The starting design is a 119-residue nanobody that sits across loops and neighbouring helices of its target, structural protein P5 from Bacteroidales.

Target sequence: MAQSRGLRNCNPGNLRLSKDKWQGLRPVQADKEFFQFTEMRWGYRALMRTLQNYRRKHKCHTVADFITRWAPECENNTGAYIRSVCRDMQVPSVYVPDVDDKATLTAMAAAISKVENGVPADRKEVEAGWDLL

Starting nanobody sequence: EVQLVESGGGLVQPGGSLTLSCAASGFTFSTYYMAWYRQAPGKKRELVAGINPKGTTGYMDSVKGRFTISRDNAKNSVYLQMNSLRAEDTAVYYCAALKFKSYGSLQYWGQGTLVTVSS

The two are predicted to dock like this:
Amino acid sequence: MAQSRGLRNCNPGNLRLSKDKWQGLRPVQADKEFFQFTEMRWGYRALMRTLQNYRRKHKCHTVADFITRWAPECENNTGAYIRSVCRDMQVPSVYVPDVDDKATLTAMAAAISKVENGVPADRKEVEAGWDLL
Amino acid sequence: EVQLVESGGGLVQPGGSLTLSCAASGFTFSTYYMAWYRQAPGKKRELVAGINPKGTTGYMDSVKGRFTISRDNAKNSVYLQMNSLRAEDTAVYYCAALKFKSYGSLQYWGQGTLVTVSS
Repeated sequence: MAQSRGLRNCNPGNLRLSKDKWQGLRPVQADKEFFQFTEMRWGYRALMRTLQNYRRKHKCHTVADFITRWAPECENNTGAYIRSVCRDMQVPSVYVPDVDDKATLTAMAAAISKVENGVPADRKEVEAGWDLL
Repeated sequence: EVQLVESGGGLVQPGGSLTLSCAASGFTFSTYYMAWYRQAPGKKRELVAGINPKGTTGYMDSVKGRFTISRDNAKNSVYLQMNSLRAEDTAVYYCAALKFKSYGSLQYWGQGTLVTVSS
């Protein structure tokens, strides 16, 4: 069974390489576009921390705000991405998630992971990532 | 028993203002996302504004800048201040409560209060 690039990198959010110094990075970064983590829980931690920063630093209030910033160049299908996340979370696109609430943030991370990787998130790994915040 | 009771609806001229109130009981209000929905005759119910437990707000585009949602956790109440009202704001307005729980969400609804914007 072929894994997605995000799952092979233990980077379920497909976080792009930057000067950010994430915990749990592999000692050697071999992917030229995306961070590689040692374990999925570190990748989920980074995904969720990024969402918290969107709320705290970048005026993202609604699910639509978060996804638009997360995937502004998502193959001109940001609308479908928003709809998929809202469907999984069972909330409207103008719902305002609490990024400090475990159930809410882990659900949003799992929904993003599913869109990014094409398979349901491993909820144990998502929750393990939450525990590292 | 959960209850959400809206008040403050009425007839108002275009450009006018109204404040809607929703009094909640029967659940731990401070932990719930609270929202105002509206439904015009023959239209689908739509989310107008929402506010999470920490006070972060979100609005539909057509009301942004004109409507303000707020909450008072001590009084178990949520409010919608509506300014610069337009005829298209005419609808029954509903208070709603949602607590995000595992991926299924609880939703409670009020019975609604009518807002009519007309000359």

Nothing here is measured: all structures and effects on binding are computed. Residues are numbered sequentially along each chain, not by an antibody scheme.

The binder's Tyr33 (CDR1) lies against target Tyr95 and Val96, and its framework Leu47 against target Pro92 and Val94. CDR2 meets target Arg55, His61 and Val96, while its Lys54 forms salt bridges with target Asp98 and Asp100. In CDR3, Leu98 touches target Tyr95, and Phe100 rests among target Met89, Val91, Ala103, Thr104 and Ala107. Each mutant is made from and compared with the parent sequence, meaning the best design so far.

How is the thermodynamic favourability of binding affected by Leu98Pro in CDR3?

Prediction: It goes down, and the parent sequence stays. Leucine rests against target Tyr95, whereas the proline mutant cannot be placed reliably. Proline has less reach and restricts the backbone, so it may both lose that contact and distort the base of CDR3.

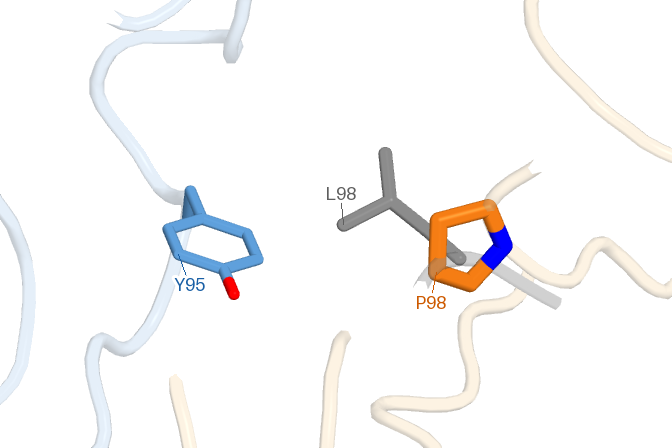
Leu98Pro overlaid on the parent's pose near target Tyr95, with the old side chain gray, the new one orange and target residues blue. Dashes in these pictures mark polar contacts in a single prediction; the text follows the consensus of the predictions, so the two can differ.

Is binding impaired by Tyr33Leu in CDR1?

Prediction: Yes, severely, so tyrosine is kept. Its ring lies against target Tyr95 and Val96, and with leucine no dependable binding arrangement emerges. Leucine is hydrophobic too, but probably cannot reproduce the broad, flat surface that tyrosine offers this loop.

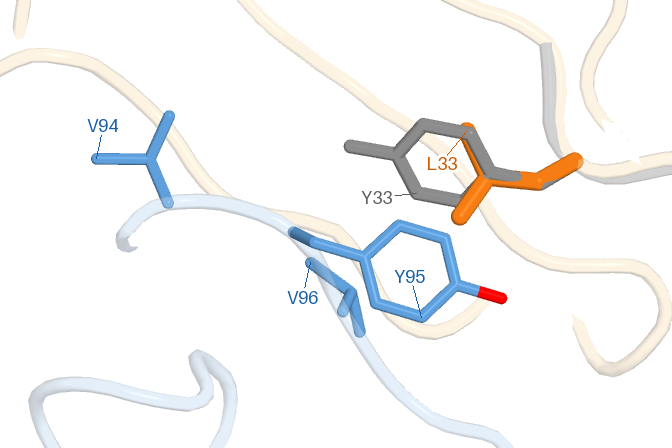
Tyr33Leu overlaid on the parent's pose, beside target Val94, Tyr95 and Val96.

Tighter or looser binding after Gly104Glu in CDR3?

Prediction: Much tighter, and this mutant becomes the parent sequence. Glycine and glutamate both only graze target Gln90, so direct contact does not explain the gain. Next door, however, binder Tyr103 gains contact with the target helix at Thr106 and Ala110. Replacing a flexible glycine may favour a CDR3 shape that presents this ring to the helix.

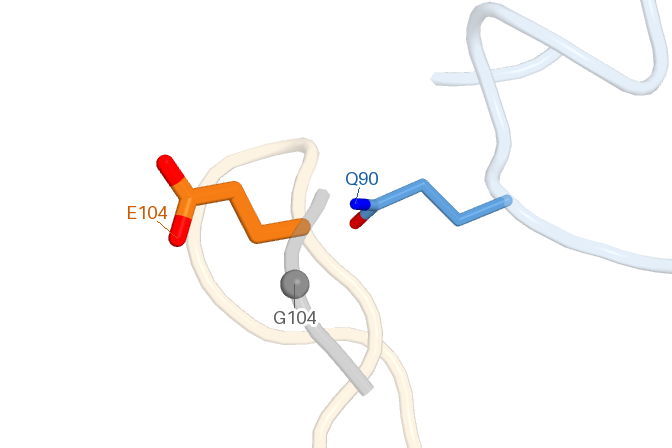
Gly104Glu beside target Gln90.

How is the thermodynamic favourability of binding affected by Tyr33Asn in CDR1?

Prediction: It falls steeply, and the substitution is dropped. Tyrosine covers target Tyr95 and Val96, while the asparagine mutant's position on the target is uncertain. A small polar residue fares poorly here, as aliphatic leucine does, which suggests that the large aromatic side chain matters.

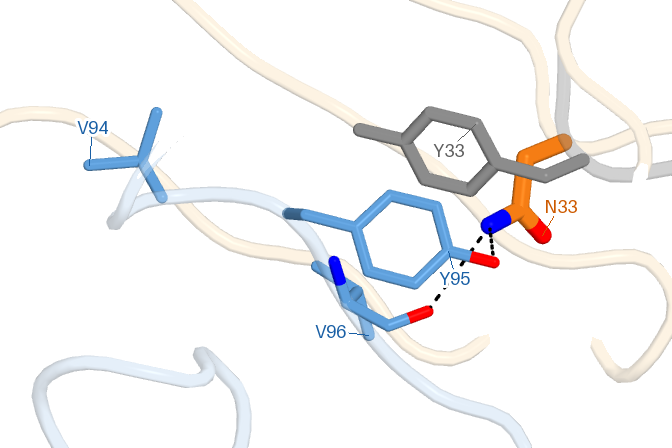
Tyr33Asn with target Val94, Tyr95 and Val96.

Is binding impaired by Lys101Thr in CDR3?

Prediction: Yes, greatly, so lysine stays. Either residue only brushes target Ala103. The visible loss is in CDR2, where binder Thr56 gives up its hydrogen bond and packing with target Arg55. A β-branched threonine might alter CDR3 and with it the seating of the nanobody, but the local contacts do not show how.

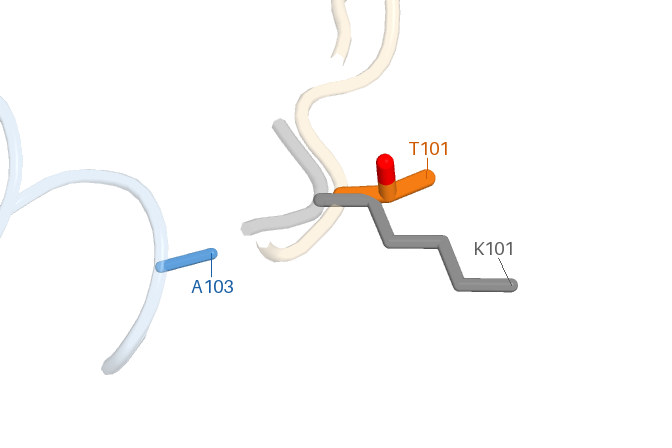
Lys101Thr next to target Ala103.

Tighter or looser binding after Lys101Trp at the same position?

Prediction: Much looser, and the parent sequence stands. Lysine hardly reaches target Ala103, yet with tryptophan the complex has no trustworthy arrangement. Since both a small and a bulky neutral replacement do badly, lysine's charge or flexibility may matter in a way its contacts do not reveal.

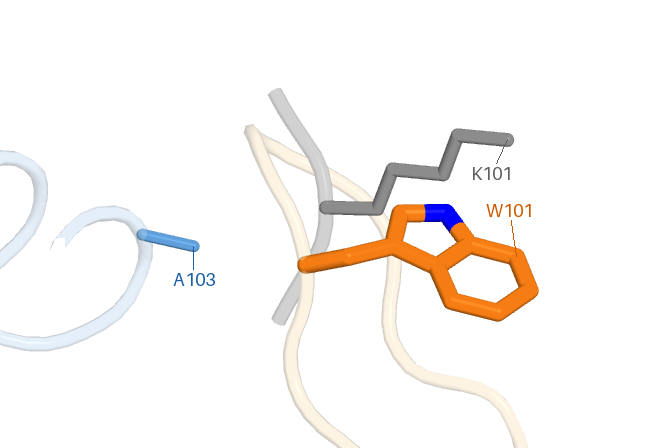
Lys101Trp next to target Ala103.

How is the thermodynamic favourability of binding affected by Tyr33Leu, now that the binder carries Glu104?

Prediction: It again drops sharply, and tyrosine remains. The ring's contact with target Tyr95 and Val96 once more gives way to a complex that cannot be modelled with confidence. The improvement in CDR3 apparently cannot make up for losing this aromatic residue in CDR1.

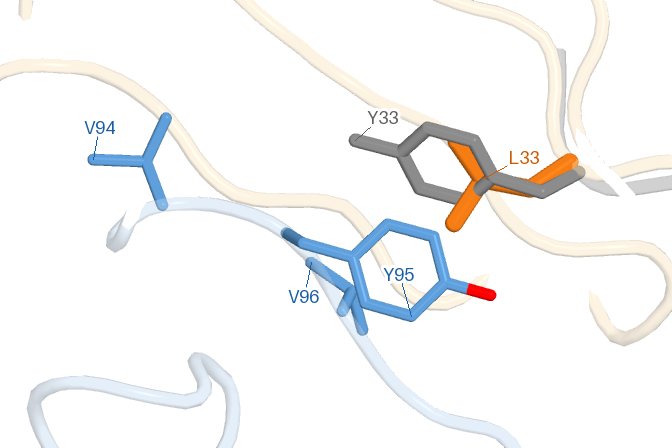
Tyr33Leu with target Val94, Tyr95 and Val96.

Is binding impaired by Pro53Leu in CDR2?

Prediction: Yes, badly, so proline is retained. Proline only skims target Asp98, and leucine makes no consistent contact. Its neighbours suffer: binder Asn52 loses its hydrogen bond to the backbone of target Pro97, and binder Thr56 loses its hydrogen bond and packing with target Arg55. Proline's rigid ring probably holds CDR2 in a shape that suits the target.

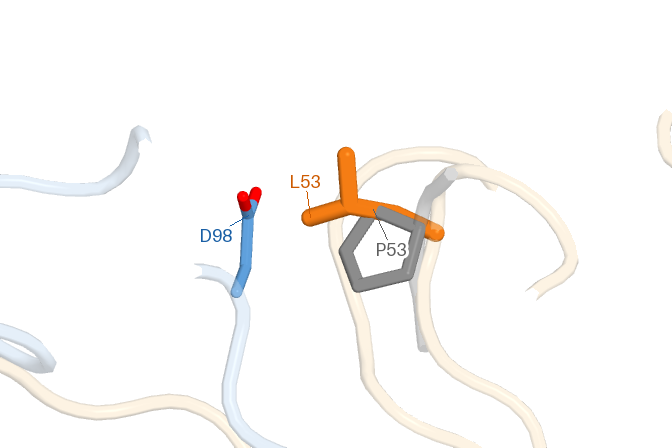
Pro53Leu near target Asp98.

Tighter or looser binding after Phe100Leu in CDR3?

Prediction: Far looser, and the mutant is set aside. In the parent sequence, phenylalanine spans a largely nonpolar patch of target Met89, Val91, Tyr95, Ala103, Thr104 and Ala107. Of these, leucine reaches only Val91, Tyr95 and Thr104, so it seems too small for the site. Binder Tyr103 also loses contact with target Thr106 and Ala107, and binder Asn52 loses its hydrogen bond to the backbone of target Pro97.

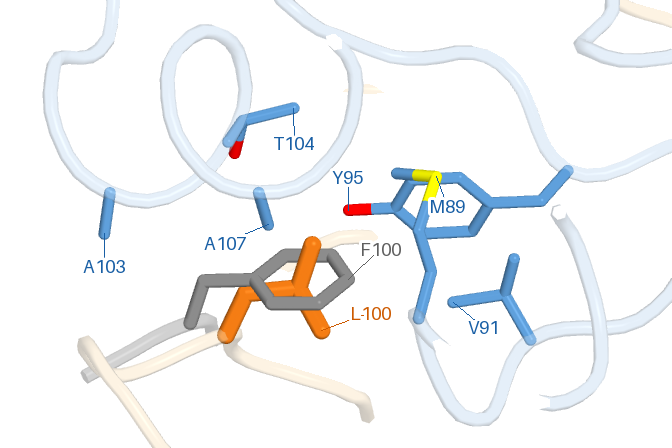
Phe100Leu among target Met89, Val91, Tyr95, Ala103, Thor104 and Ala107.

How is the thermodynamic favourability of binding affected by Phe100Arg at the same position?

Prediction: It goes down a long way, so phenylalanine stays. The ring nestles between the target's loop and helices, while the arginine mutant finds no convincing placement. Arginine is long, but burying its charge among methionine, valine and alanine would probably be costly. Together with leucine, it suggests that the site needs both bulk and hydrophobicity.

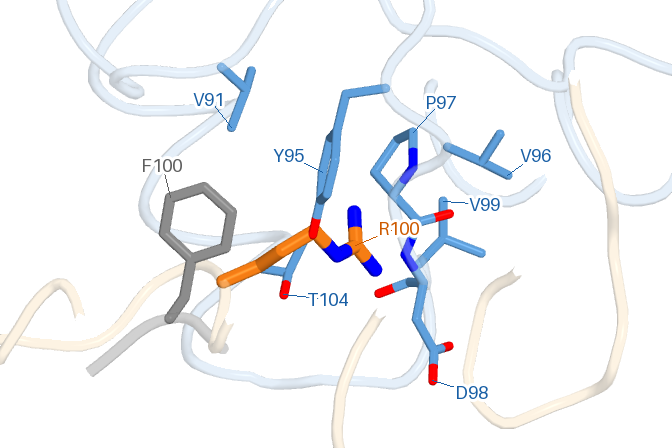
Phe100Arg overlaid on the parent's pose, with target residues including Val91, Tyr95, Asp98 and Thr104.

Is binding impaired by Tyr103Phe in CDR3?

Prediction: Not at all; it is enhanced, and the substitution joins Gly104Glu in the parent sequence. Tyrosine lies against target Thr106, Ala107, Ala110 and Arg123 and hydrogen bonds to target Glu127. Phenylalanine gives up that bond but keeps the packing and extends it to target Val126 and Glu127. Without the hydroxyl, the ring may settle more snugly against these helices.

Elsewhere, binder Tyr37 gains contact with target Pro92. The predicted improvement comes despite losses in CDR2: Thr56 stops packing against target Arg55, and the hydrogen bonds linking binder Asn52 and Thr57 to target Pro97 and His61 disappear.

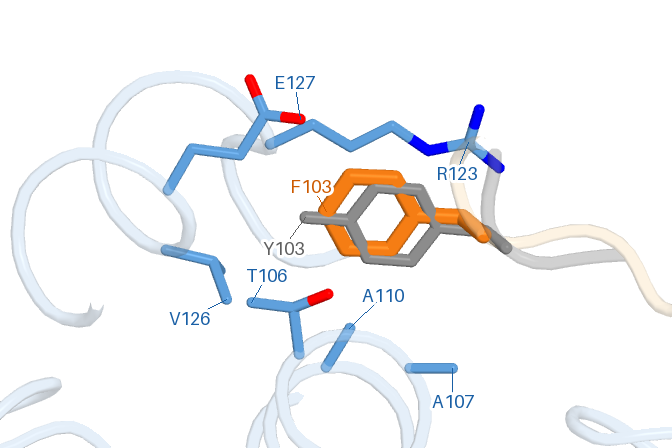
Tyr103Phe among target Thr106, Ala107, Ala110, Arg123, Val126 and Glu127.

Tighter or looser binding after Lys101Thr, now that the binder carries Phe103?

Prediction: Much looser again, and lysine is kept. Contact with target Ala103 is marginal before and after. The backbone of binder Thr57 regains its hydrogen bond to target His61, but binder Phe103 loses target Ala110 and Val126, and binder Tyr37 loses target Pro92. As before, the damage appears at other residues, consistent with lysine supporting the binding geometry indirectly.

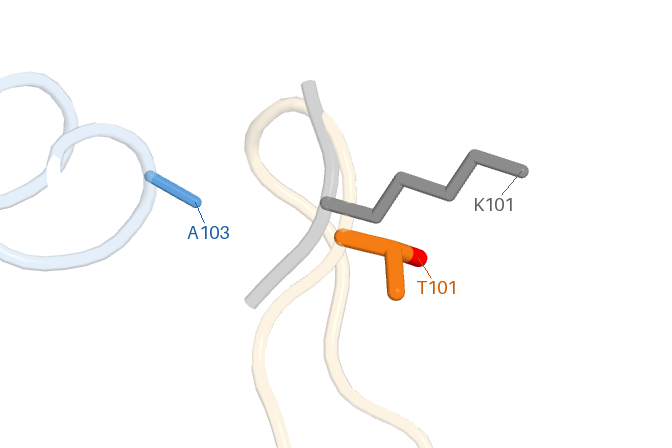
Lys101Thr beside target Ala103.

How is the thermodynamic favourability of binding affected by Ser105Leu in CDR3?

Prediction: It goes up, and Leu105 is carried forward in the parent sequence. Serine scarcely meets target Met89 and Gln90, whereas leucine settles against target Gln90 and Val91. The added nonpolar contact, beside the patch that binder Phe100 occupies, appears to outweigh a lost hydrogen bond from binder Gln107 to the backbone of target Gln90.

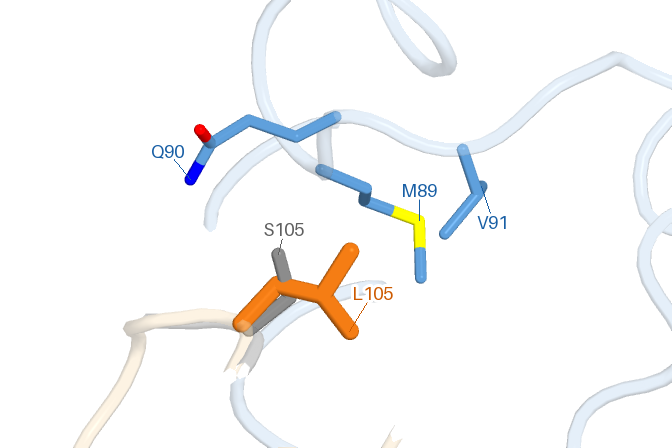
Ser105Leu with target Met89, Gln90 and Val91.

Is binding impaired by Gly58Trp in CDR2?

Prediction: No, it is roughly preserved, but with no clear gain the parent sequence is unchanged. Glycine makes only glancing contact with target Thr62, Val94 and Val96, while tryptophan presses against Thr62 and Val94. In exchange, binder Leu47 loses target Pro92 and Val94, and binder Asn52 loses target Val96. The new contacts and the lost ones seem to cancel.

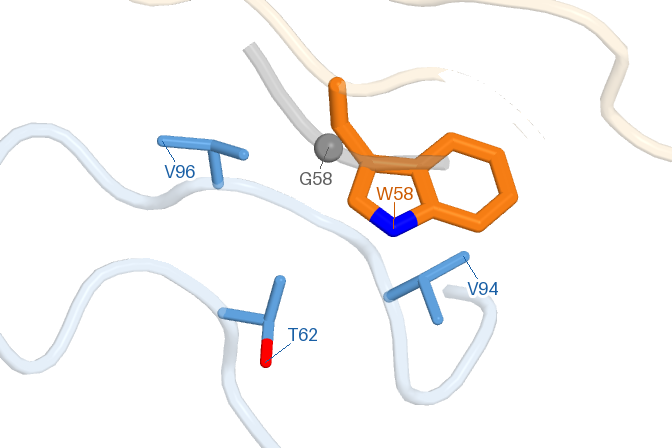
Gly58Trp with target Thr62, Val94 and Val96.

Tighter or looser binding after Phe103Ile in CDR3?

Prediction: Far looser, so phenylalanine remains. Its ring contacts target Thr106, Ala107, Ala110, Arg123, Val126 and Glu127. In the mutant the nanobody shifts, and isoleucine meets target Trp22 and Asn53 instead. Tyrosine and phenylalanine both occupy the original site, which suggests that it calls for a flat ring and that hydrophobicity alone is insufficient.

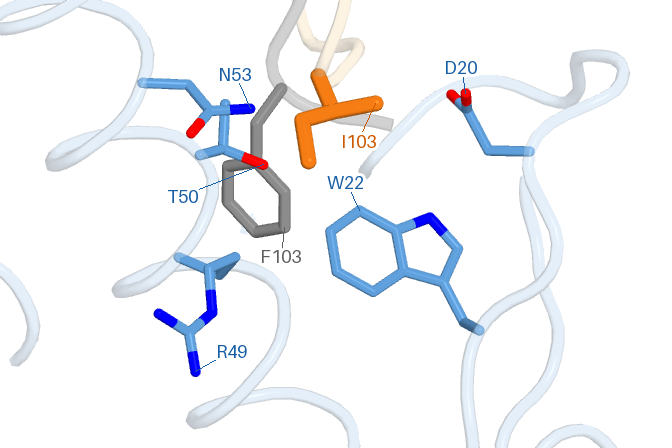
Phe103Ile with the parent overlaid on the mutant's pose, near target Asp20, Trp22, Arg49, Thr50 and Asn53.

How is the thermodynamic favourability of binding affected by Asn52Val in CDR2?

Prediction: It decreases greatly, and asparagine stays. Valine keeps asparagine's contact with target Val96 and adds target Asp98. Binder Tyr33 gains a hydrogen bond to the backbone of target Val96, and binder Leu47 and Thr56 pick up target Tyr95 and Arg55, respectively. However, binder Lys54 loses its packing and salt bridge with target Asp98, and binder Glu104 loses the salt bridge it makes with target Arg123 in this parent. Those charge pairs may be worth more than the added contacts.

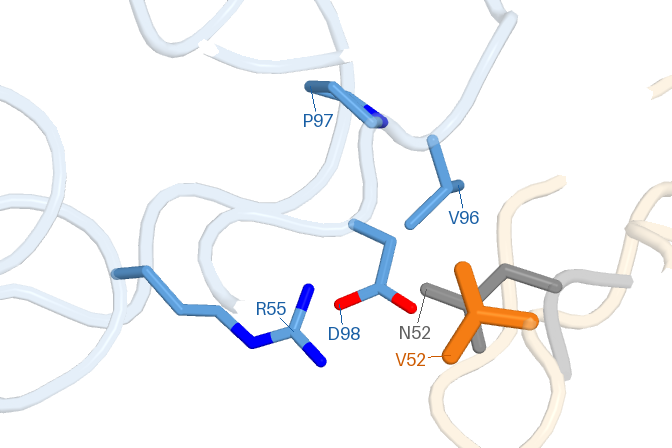
Asn52Val with target Arg55, Val96, Pro97 and Asp98.

The best design of the series carries Tyr103Phe, Gly104Glu and Ser105Leu. It is predicted to bind far better than the starting design, and its interface is modelled with confidence.

Final nanobody sequence: EVQLVESGGGLVQPGGSLTLSCAASGFTFSTYYMAWYRQAPGKKRELVAGINPKGTTGYMDSVKGRFTISRDNAKNSVYLQMNSLRAEDTAVYYCAALKFKSFELLQYWGQGTLVTVSS

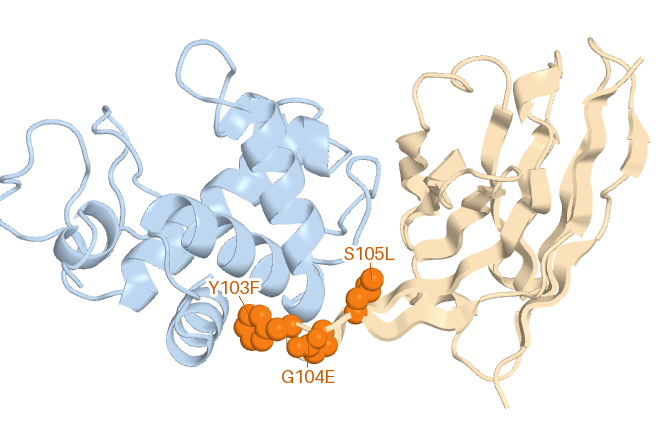
The whole final complex, with the target pale blue, the binder pale orange and the side chains that differ from the start as orange spheres.

Against this target, the predictions favour a binder built on aromatic side chains: Tyr33 on target Tyr95 and Val96, Phe100 in the nonpolar patch around target Val91 and Ala107, and Phe103 against the helices bearing target Ala110 and Val126. Leucines at binder positions 98 and 105 extend the packing to target Tyr95 and to target Gln90 and Val91. Complementary charges accompany this core, with binder Lys54 facing target Asp98 and Asp100, and binder Glu104 facing target Arg123, although glutamate's benefit appears before that bridge does and may come from loop shape.

The predictions also favour keeping binder Asn52, Pro53 and Lys101, despite their modest direct contact. They disfavour aliphatic or polar replacements for the aromatic rings, a charge at binder position 100 and proline at 98, and they give no reward for bulk at binder position 58 that merely trades one set of contacts for another.